The target was a bacterial CHAD domain-containing protein.

Target sequence: MNNSKLPFVSFEPINKSFRAYLSMEEFILSDKDPELTIRKAVKIYENSIMEMRTFIKEIQSFRNNRKLLPALKIWQLGNAIFELQHNLNKLSLQLDGLYDHLVRDLGVKRKWLEKVIIFRRYLPDENAIPQSLNWGRCEKGTRRIAEKLRKGLPIE

Starting binder sequence: QSLRVHYLRANLEIAKEYVEEFRKNKNDEEFLKGLIEKLKGLIKKAEEWLKDDPEILKKIKKELKEVAKELLEIIKDYPNEDLKKKVREIINS

Co-folded model of the target and the binder:
Amino acid sequence: MNNSKLPFVSFEPINKSFRAYLSMEEFILSDKDPELTIRKAVKIYENSIMEMRTFIKEIQSFRNNRKLLPALKIWQLGNAIFELQHNLNKLSLQLDGLYDHLVRDLGVKRKWLEKVIIFRRYLPDENAIPQSLNWGRCEKGTRRIAEKLRKGLPIE
Amino acid sequence: QSLRVHYLRANLEIAKEYVEEFRKNKNDEEFLKGLIEKLKGLIKKAEEWLKDDPEILKKIKKELKEVAKELLEIIKDYPNEDLKKKVREIINS
């Protein structure tokens, strides 16, 4: 989701565990209490990153134990990303450079993250994902598979 | 006040909240490590951004060090000397 009319925020990196930074001139000019708004936005971002790192650790655990990764785990990470954007939108903000922030703070590859986001974007209902579906089946044609699952169609 | 000062002050308040959250669950060493890194990063960023504003820098650093002193008191009886050393380094920076 992208609302280009909202002011952008950027979160300045502070450390690996609690990263946030902000750079916005428009934000300052338009806000009656910018320090409070920044505080809320940083807290939203840091809480979201902590949650996403938990999902990343779970995903890495499947790889480390040579187990097939459920597609549902990728969906959960994607959903956390959408919730981050949603919560910032409640403050009339949007994250500037979403991929740059998440690649930096989650330590993941950009193209992999793009697929995570695409999968969730075209598949908003968690319950449409069979528990037996492995992410490997979804890596090629991610959007097509997400759309078929949303419609209840076979993915072959 | 500049966006950078607002950002530093907002994060100072969050660090205070995290200290109080940690006080309620002193066993969470991963949270403690993250909080230590946040305080270190804030001091470093304050020095970087406010080198031309020494009075503001001094005030913000003082407040960050007070948070670190409170954190050190909470962990004073920890057997892990490495974490206590890192907090002392923040206080003395």
């Amino acid at each position: 989701m992208n609302n280009s009319k909202l002011p952008f925020v950027s979160f300045e990196p502070i450390n690996k565990s609690f990263r946030a930074y902000l750079s916005m001139e428009e934000f300052i000019l338009s806000d009656k209490d910018p320090e409070l708004t920044i505080r809320k936005a940083v807290k939203i971002y840091e809480n979201s990153i902590m949650e996403m790192r938990t999902f990343i650790k779970e995903i890495q655990s499947f790889r480390n134990n040579r187990k097939l990764l459920p597609a549902l785990k990728i969906w959960q990470l994607g959903n956390a990303i959408f919730e981050l954007q949603h919560n910032l939108n409640k403050l009339s903000l949007q994250l500037d450079g979403l991929y740059d922030h998440l690649v930096r703070d989650l330590g993941v590859k950009r193209k992999w993250l793009e697929k995570v986001i695409i999968f969730r974007r075209y598949l908003p209902d968690e319950n449409a994902i069979p528990q037996s579906l492995n992410w490997g089946r979804c890596e090629k044609g991610t959007r097509r598979i997400a759309e078929k699952l949303r419609k209840g169609l076979p993915i072959e | 006040q500049s966006l950078r000062v607002h950002y530093l002050r907002a994060n100072l308040e969050i660090a205070k909240e995290y200290v109080e959250e940690f006080r309620k669950n002193k066993n969470d060493e991963e949270f403690l490590k993250g909080l230590i890194e946040k305080l270190k990063g804030l001091i470093k960023k304050a020095e970087e951004w406010l080198k031309d504003d020494p009075e503001i820098l001094k005030k913000i650093k003082k407040e960050l060090k007070e948070v670190a002193k409170e954190l050190l008191e909470i962990i004073k009886d920890y057997p892990n000397e490495d974490l206590k050393k890192k907090v002392r380094e923040i206080i003395n920076s």

All structures and binding effects here were computed, not measured.

The first binder mutant was Asn11Glu + Glu13Gln + Lys38Gln. Asn11 had grazed target Val42 and Glu46, Glu13 had rested against target Arg39, and Lys38 had formed a salt bridge with target Glu46. The mutant ranked far lower than the starting design, which remained the running best. No reliable pose emerged, perhaps because a salt bridge was removed while a negative charge arrived near the same glutamate.

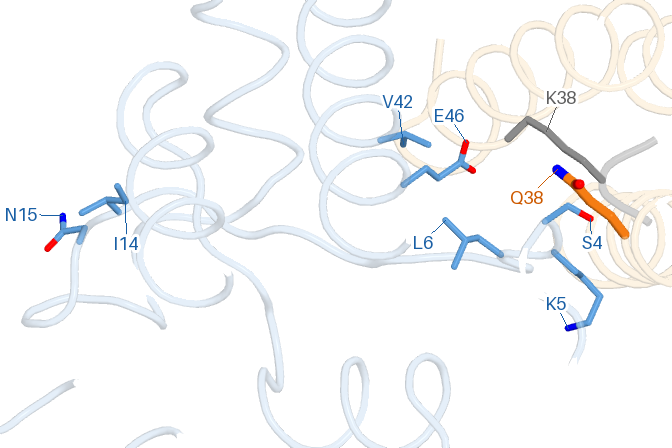
Lys38Gln near target Val42 and Glu46, with the old side chain gray, the new one orange and target residues blue. These views use one predicted model apiece and draw its polar contacts as dashes; a bond that most other predictions lack is treated as absent in the text.

Leu35Phe + Glu37Gln + Lys38Phe altered the same salt bridge, Leu35's faint contact with target Phe18, and Glu37, which had packed against target Asn15 with a backbone hydrogen bond. The modelled interface deteriorated sharply. Placement was uncertain, but phenylalanine could not have replaced lysine's charge.

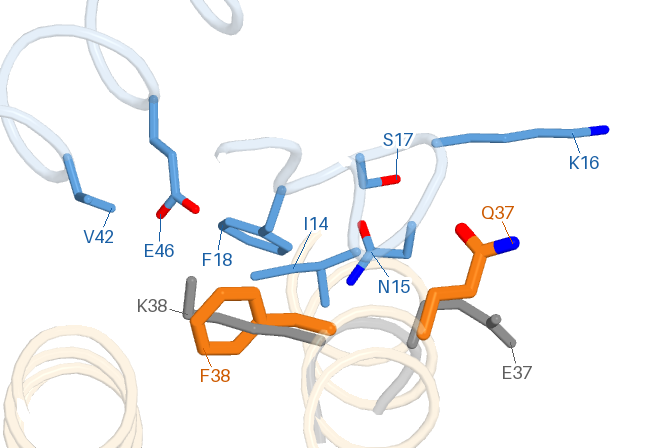
Lys38Phe and Glu37Gln overlaid on the earlier pose, near target Asn15 and Glu46.

In Glu17Leu + Leu35Ala + Leu42Tyr, Glu17 had paired with target Arg39 and Lys43, while Leu35 had brushed target Phe18 and Leu42 had lain against target Ile14. This came out far behind in the prediction, without a dependable pose. Losing two salt bridges may have contributed.

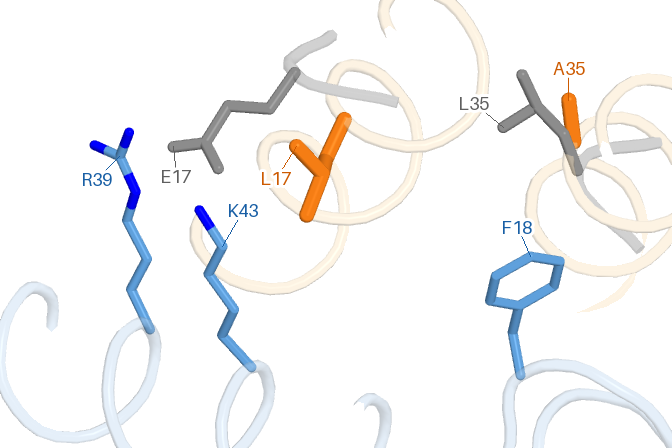
Glu17Leu and Leu35Ala on the earlier pose, with target Phe18, Arg39 and Lys43.

Ala10Gly + Glu30Arg + Phe31Tyr replaced an alanine nestled against target Ile38 and Arg39, a glutamate just reaching target Lys57, and a phenylalanine with no steady partner. Predicted binding weakened greatly and the pose was unresolved. Glycine may have cost both packing and helix stability.

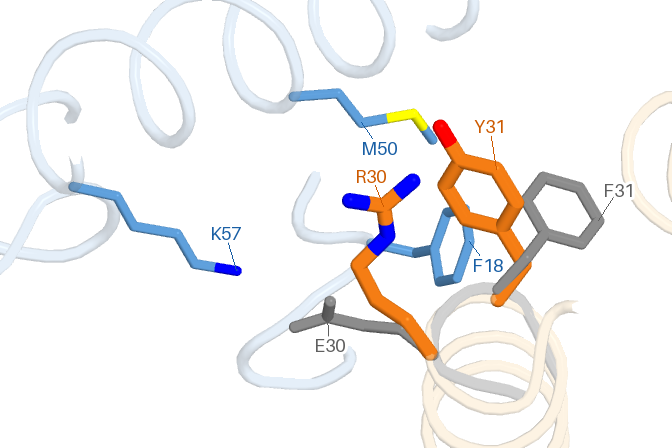
Phe31Tyr and Glu30Arg on the earlier pose, with target Phe18, Met50 and Lys57.

Next came Tyr7Trp + Glu37Val + Gly41Val. Tyr7 had contacted target Ile14, Ala20, Tyr21 and Leu22, hydrogen bonding to the backbone of Ala20 and Tyr21. Glu37 had met target Asn15, and Gly41 had skimmed target Ile14. The mutant ranked much lower. In a shifted pose, Trp7 lay against target Phe11, Leu22, Ile38 and Val42, while the valines made little contact. The tyrosine's lost hydrogen bonds were one plausible cost.

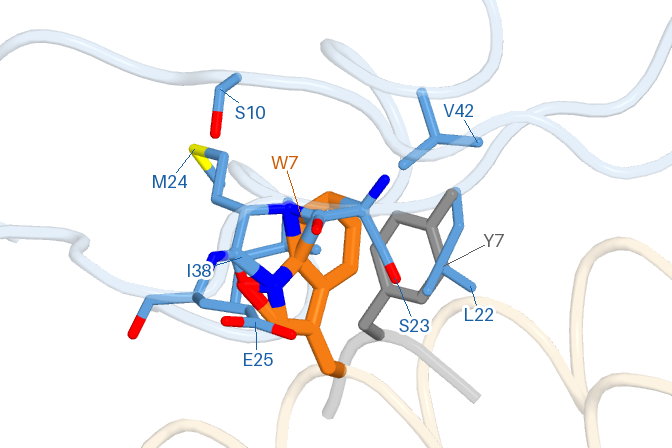
Tyr7Trp with target Leu22, Ile38 and Val42.

Arg9Phe + Phe31Tyr + Gly34Ala changed an arginine lying against target Glu35, the unengaged Phe31, and a glycine grazing target Ser17 and Phe18. The modelled interface deteriorated severely, leaving no trustworthy pose. An aromatic ring may have suited the acidic neighbour less than arginine had.

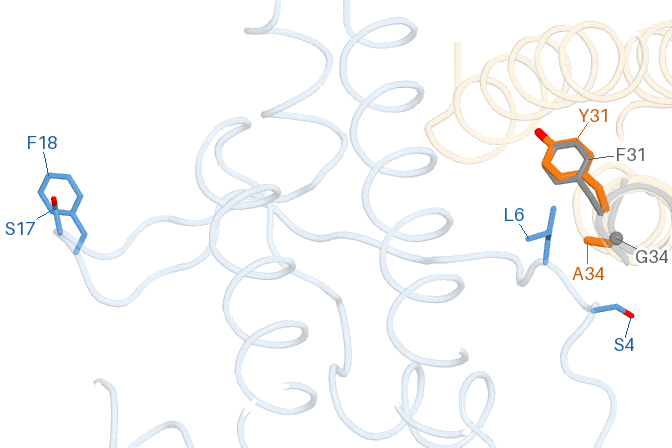
Phe31Tyr and Gly34Ala with target Ser4, Leu6, Ser17 and Phe18.

Glu30Trp + Gly34Met + Glu37Leu + Gly41Trp put large hydrophobic groups along the binder's second helix. Glu37 had held target Asn15, while the others had made only glancing contacts. It fell far behind in the prediction and could not be placed reliably. The contacts did not single out a cause.

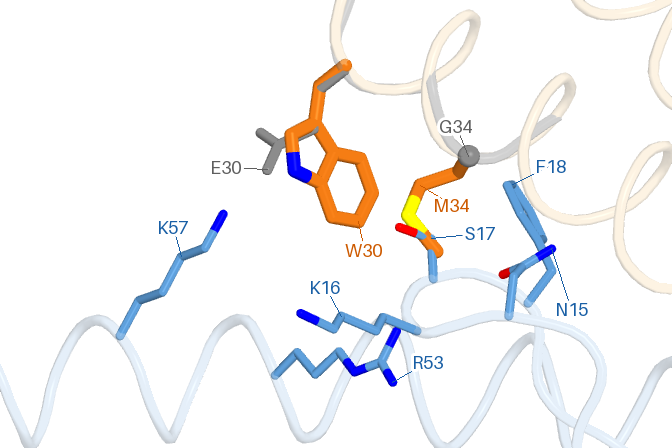
Glu30Trp and Gly34Met on the earlier pose, near target Ser17, Phe18 and Lys57.

Glu13Arg + Glu17Phe + Glu30Asp replaced both glutamates facing the target's Arg39 and Lys43 patch and shortened the one near target Lys57. It was predicted to weaken binding substantially. No clear pose formed, possibly because a positive charge now faced an already basic surface.

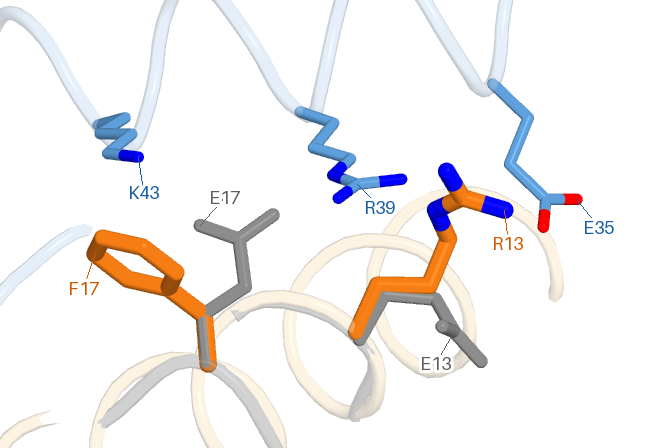
Glu17Phe and Glu13Arg on the earlier pose, with target Glu35, Arg39 and Lys43.

Tyr7Trp + Glu30Asp + Glu37Gln + Lys38Asn involved the tyrosine bonded to the target backbone and the residues meeting target Lys57, Asn15 and Glu46. It ranked far below the running best, with uncertain placement. Disturbing polar anchors on both helices may have been too costly.

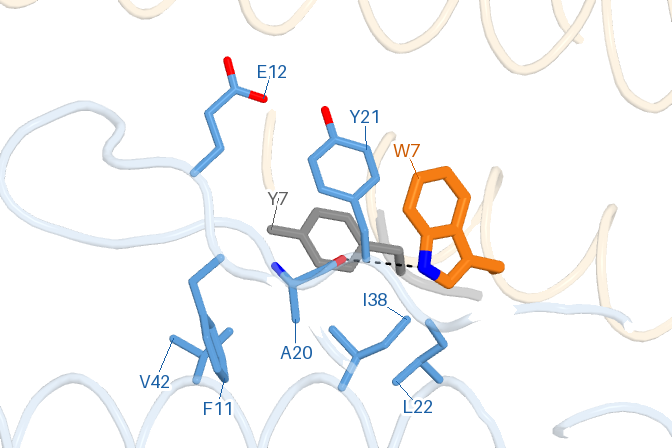
Tyr7Trp among target Phe11, Ala20, Tyr21 and Leu22.

In Arg9Gln + Glu17Val + Glu30Phe, the original residues had respectively touched target Glu35, bridged to target Arg39 and Lys43, and brushed target Lys57. The modelled interface deteriorated markedly and gave no credible pose. Valine, uncharged and poorly suited to helices, was probably a bad substitute for Glu17.

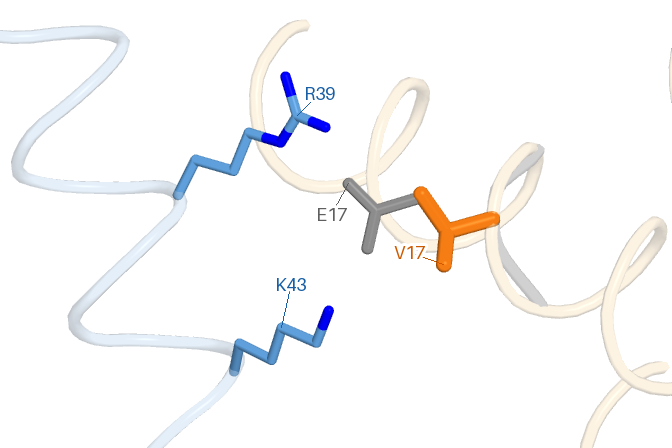
Glu17Val on the earlier pose, facing target Arg39 and Lys43.

Gln1Arg + Glu17Lys + Lys38Glu changed a glutamine just reaching target Glu35 and reversed the charges paired with target Arg39, Lys43 and Glu46. The prediction put it far behind, with no settled pose. Attraction had likely become repulsion at both sites.

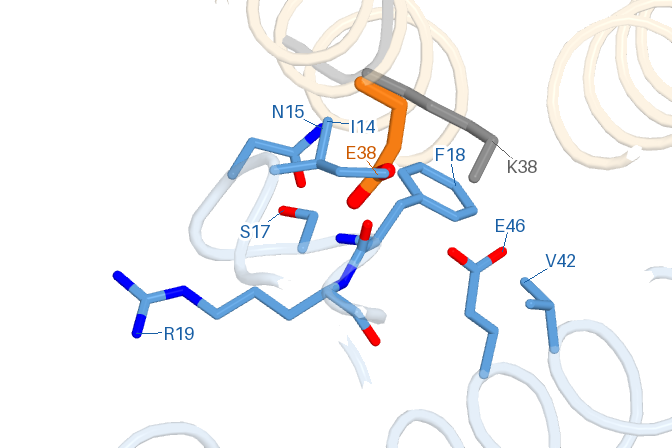
Lys38Glu on the earlier pose, near target Val42 and Glu46.

Glu30Asp + Phe31Gln + Lys38His altered two residues with little target contact, plus the partner of target Glu46. Predicted binding was much weaker and placement unreliable. Histidine, shorter than lysine and mostly neutral, probably could not sustain the salt bridge.

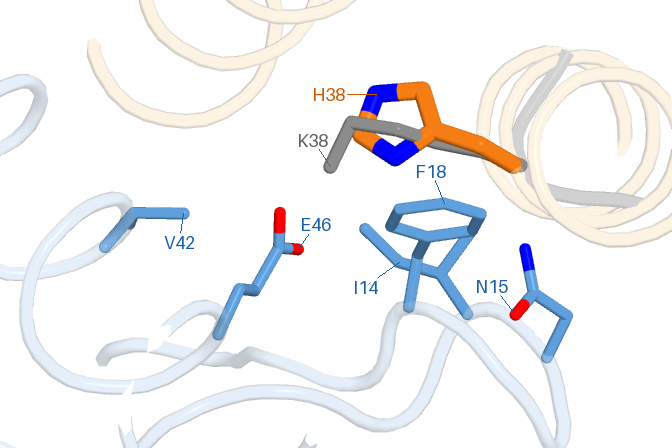
Lys38His on the earlier pose, with target Asn15, Val42 and Glu46.

Phe31Lys + Lys38Phe + Leu42Met + Lys45Met replaced the unengaged Phe31, the leucine against target Ile14, and the lysines paired with target Glu46 and Glu12. It ranked far lower and lacked a convincing pose, plausibly because both charge pairs were gone.

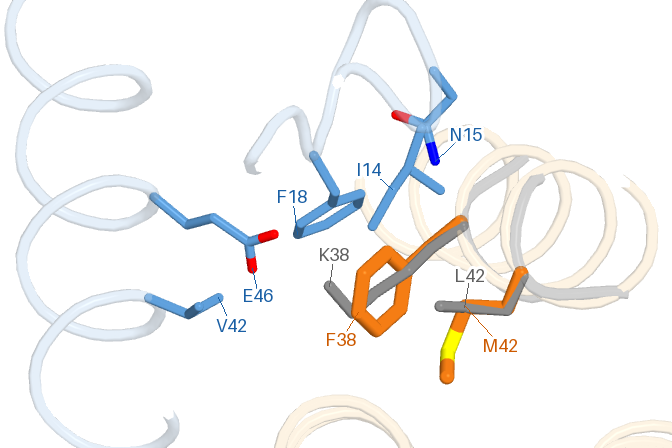
Lys38Phe and Leu42Met on the earlier pose, near target Ile14 and Glu46.

Ala10Gln + Leu35Phe + Lys38Glu + Lys45Ile changed those same lysines, the alanine against target Ile38 and Arg39, and the leucine near target Phe18. The modelled interface deteriorated greatly, leaving the pose undetermined. Crowding at binder position 10 and repulsion from target Glu46 were both possible causes.

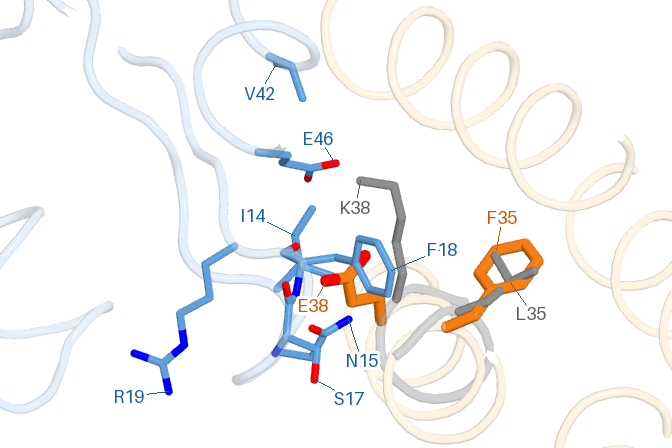
Lys38Glu and Leu35Phe on the earlier pose, with target Phe18 and Glu46.

In Leu3Trp + His6Leu + Gly34Leu, Leu3 had rested on target Leu22, Ser23 and Met24. His6 had contacted target Pro34 and Glu35, hydrogen bonding to the latter, and Gly34 had scarcely reached target Ser17 and Phe18. The mutant came out ahead in the prediction and became the running best.

The pose shifted. Trp3 lay against target Met24, Glu25 and Ile28, with a backbone hydrogen bond to Glu25. Binder Leu6 met target Ile28 and Pro34, and Leu34 reached target Ser4, Lys5, Leu6 and Met50. Tyr7 gained target Phe8 and Val42, and Glu37 gained target Lys5, while Arg9 lost target Glu35 and Lys45 lost its bridge to target Glu12. Added nonpolar packing likely outweighed these losses, though no single substitution could be credited.

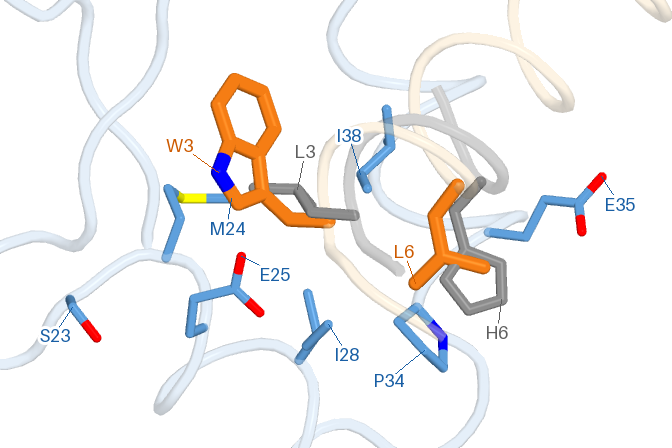
Leu3Trp and His6Leu with target Met24, Glu25, Ile28 and Pro34.

Ser2Thr + Tyr7Lys + Ile14Gln was built on that design. Ser2 had grazed target Glu25 and Ile28. Tyr7 had contacted target Phe8, Val9, Ile38 and Val42, hydrogen bonding to the Val9 backbone, and binder Ile14 had lain against target Arg39, Val42 and Lys43. The mutant was predicted to weaken binding sharply and had no reliable pose. Polar replacements probably fitted these largely nonpolar contacts poorly.

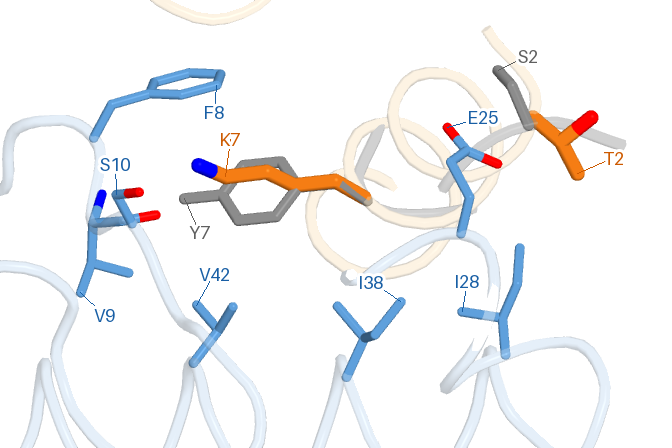
Tyr7Lys and Ser2Thr on the earlier pose, near target Phe8, Val9, Glu25 and Ile28.

Leu6Ile + Ile14Leu + Leu34Phe + Trp49Leu started from the same running best. Binder Leu6 had touched target Ile28 and Pro34, and Ile14 the patch around target Val42. Leu34 had met the target's N-terminal loop and Met50, and Trp49 had rested on target Phe8. The modelled interface improved, and all four substitutions were kept.

Ile6 added target Glu35, Leu14 retained target Val42 and Lys43, Phe34 settled against target Glu46 and Met50, and Leu49 had no steady partner. Arg9 and Ala10 gained contact with target Glu35, as Glu17 gained packing against target Lys43. Trp3 lost its hydrogen bond, and Tyr7 lost target Ile38 and Val42. A closer fit along the target helix may have explained the gain, but the individual effects were not separated.

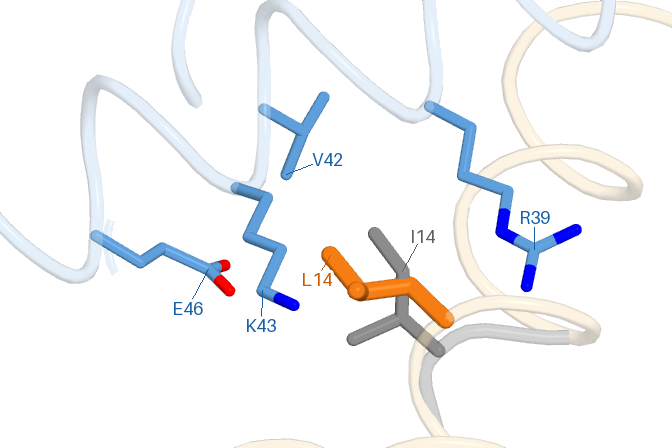
Ile14Leu with target Arg39, Val42, Lys43 and Glu46.

The overall best design carried Leu3Trp + His6Ile + Ile14Leu + Gly34Phe + Trp49Leu. It ranked far higher than the start, with a confidently predicted interface.

Final binder sequence: QSWRVIYLRANLELAKEYVEEFRKNKNDEEFLKFLIEKLKGLIKKAEELLKDDPEILKKIKKELKEVAKELLEIIKDYPNEDLKKKVREIINS

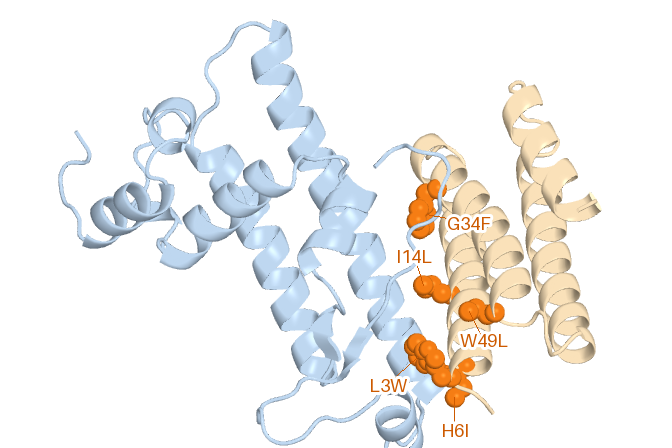
The final complex, with the target pale blue, the binder pale orange and side chains differing from the start as orange spheres.

The predictions favored hydrophobic packing flanked by complementary charges. On the binder's first helix, this meant a large aromatic at position 3 against target Met24, Ile28 and Ile38, a branched aliphatic at 6 by target Pro34, and another at 14 by target Val42. Tyr7 contacted target Phe8 and bonded to the target's Val9 backbone, while the small Ala10 fitted against target Ile38 and Arg39. On the second helix, phenylalanines at 31 and 34 covered target Met50.

Among charged and polar contacts, the favored design had Glu17 paired with target Arg39 and Lys43, Glu21 with target Lys43, and both Lys38 and Tyr18 engaging target Glu46. Every mutant that replaced Tyr7, Ala10, Glu17 or Lys38 ranked far lower, although always alongside other substitutions. The predictions therefore argued against neutralizing or reversing the charges at 17 and 38, resizing position 10, or giving up the tyrosine at 7.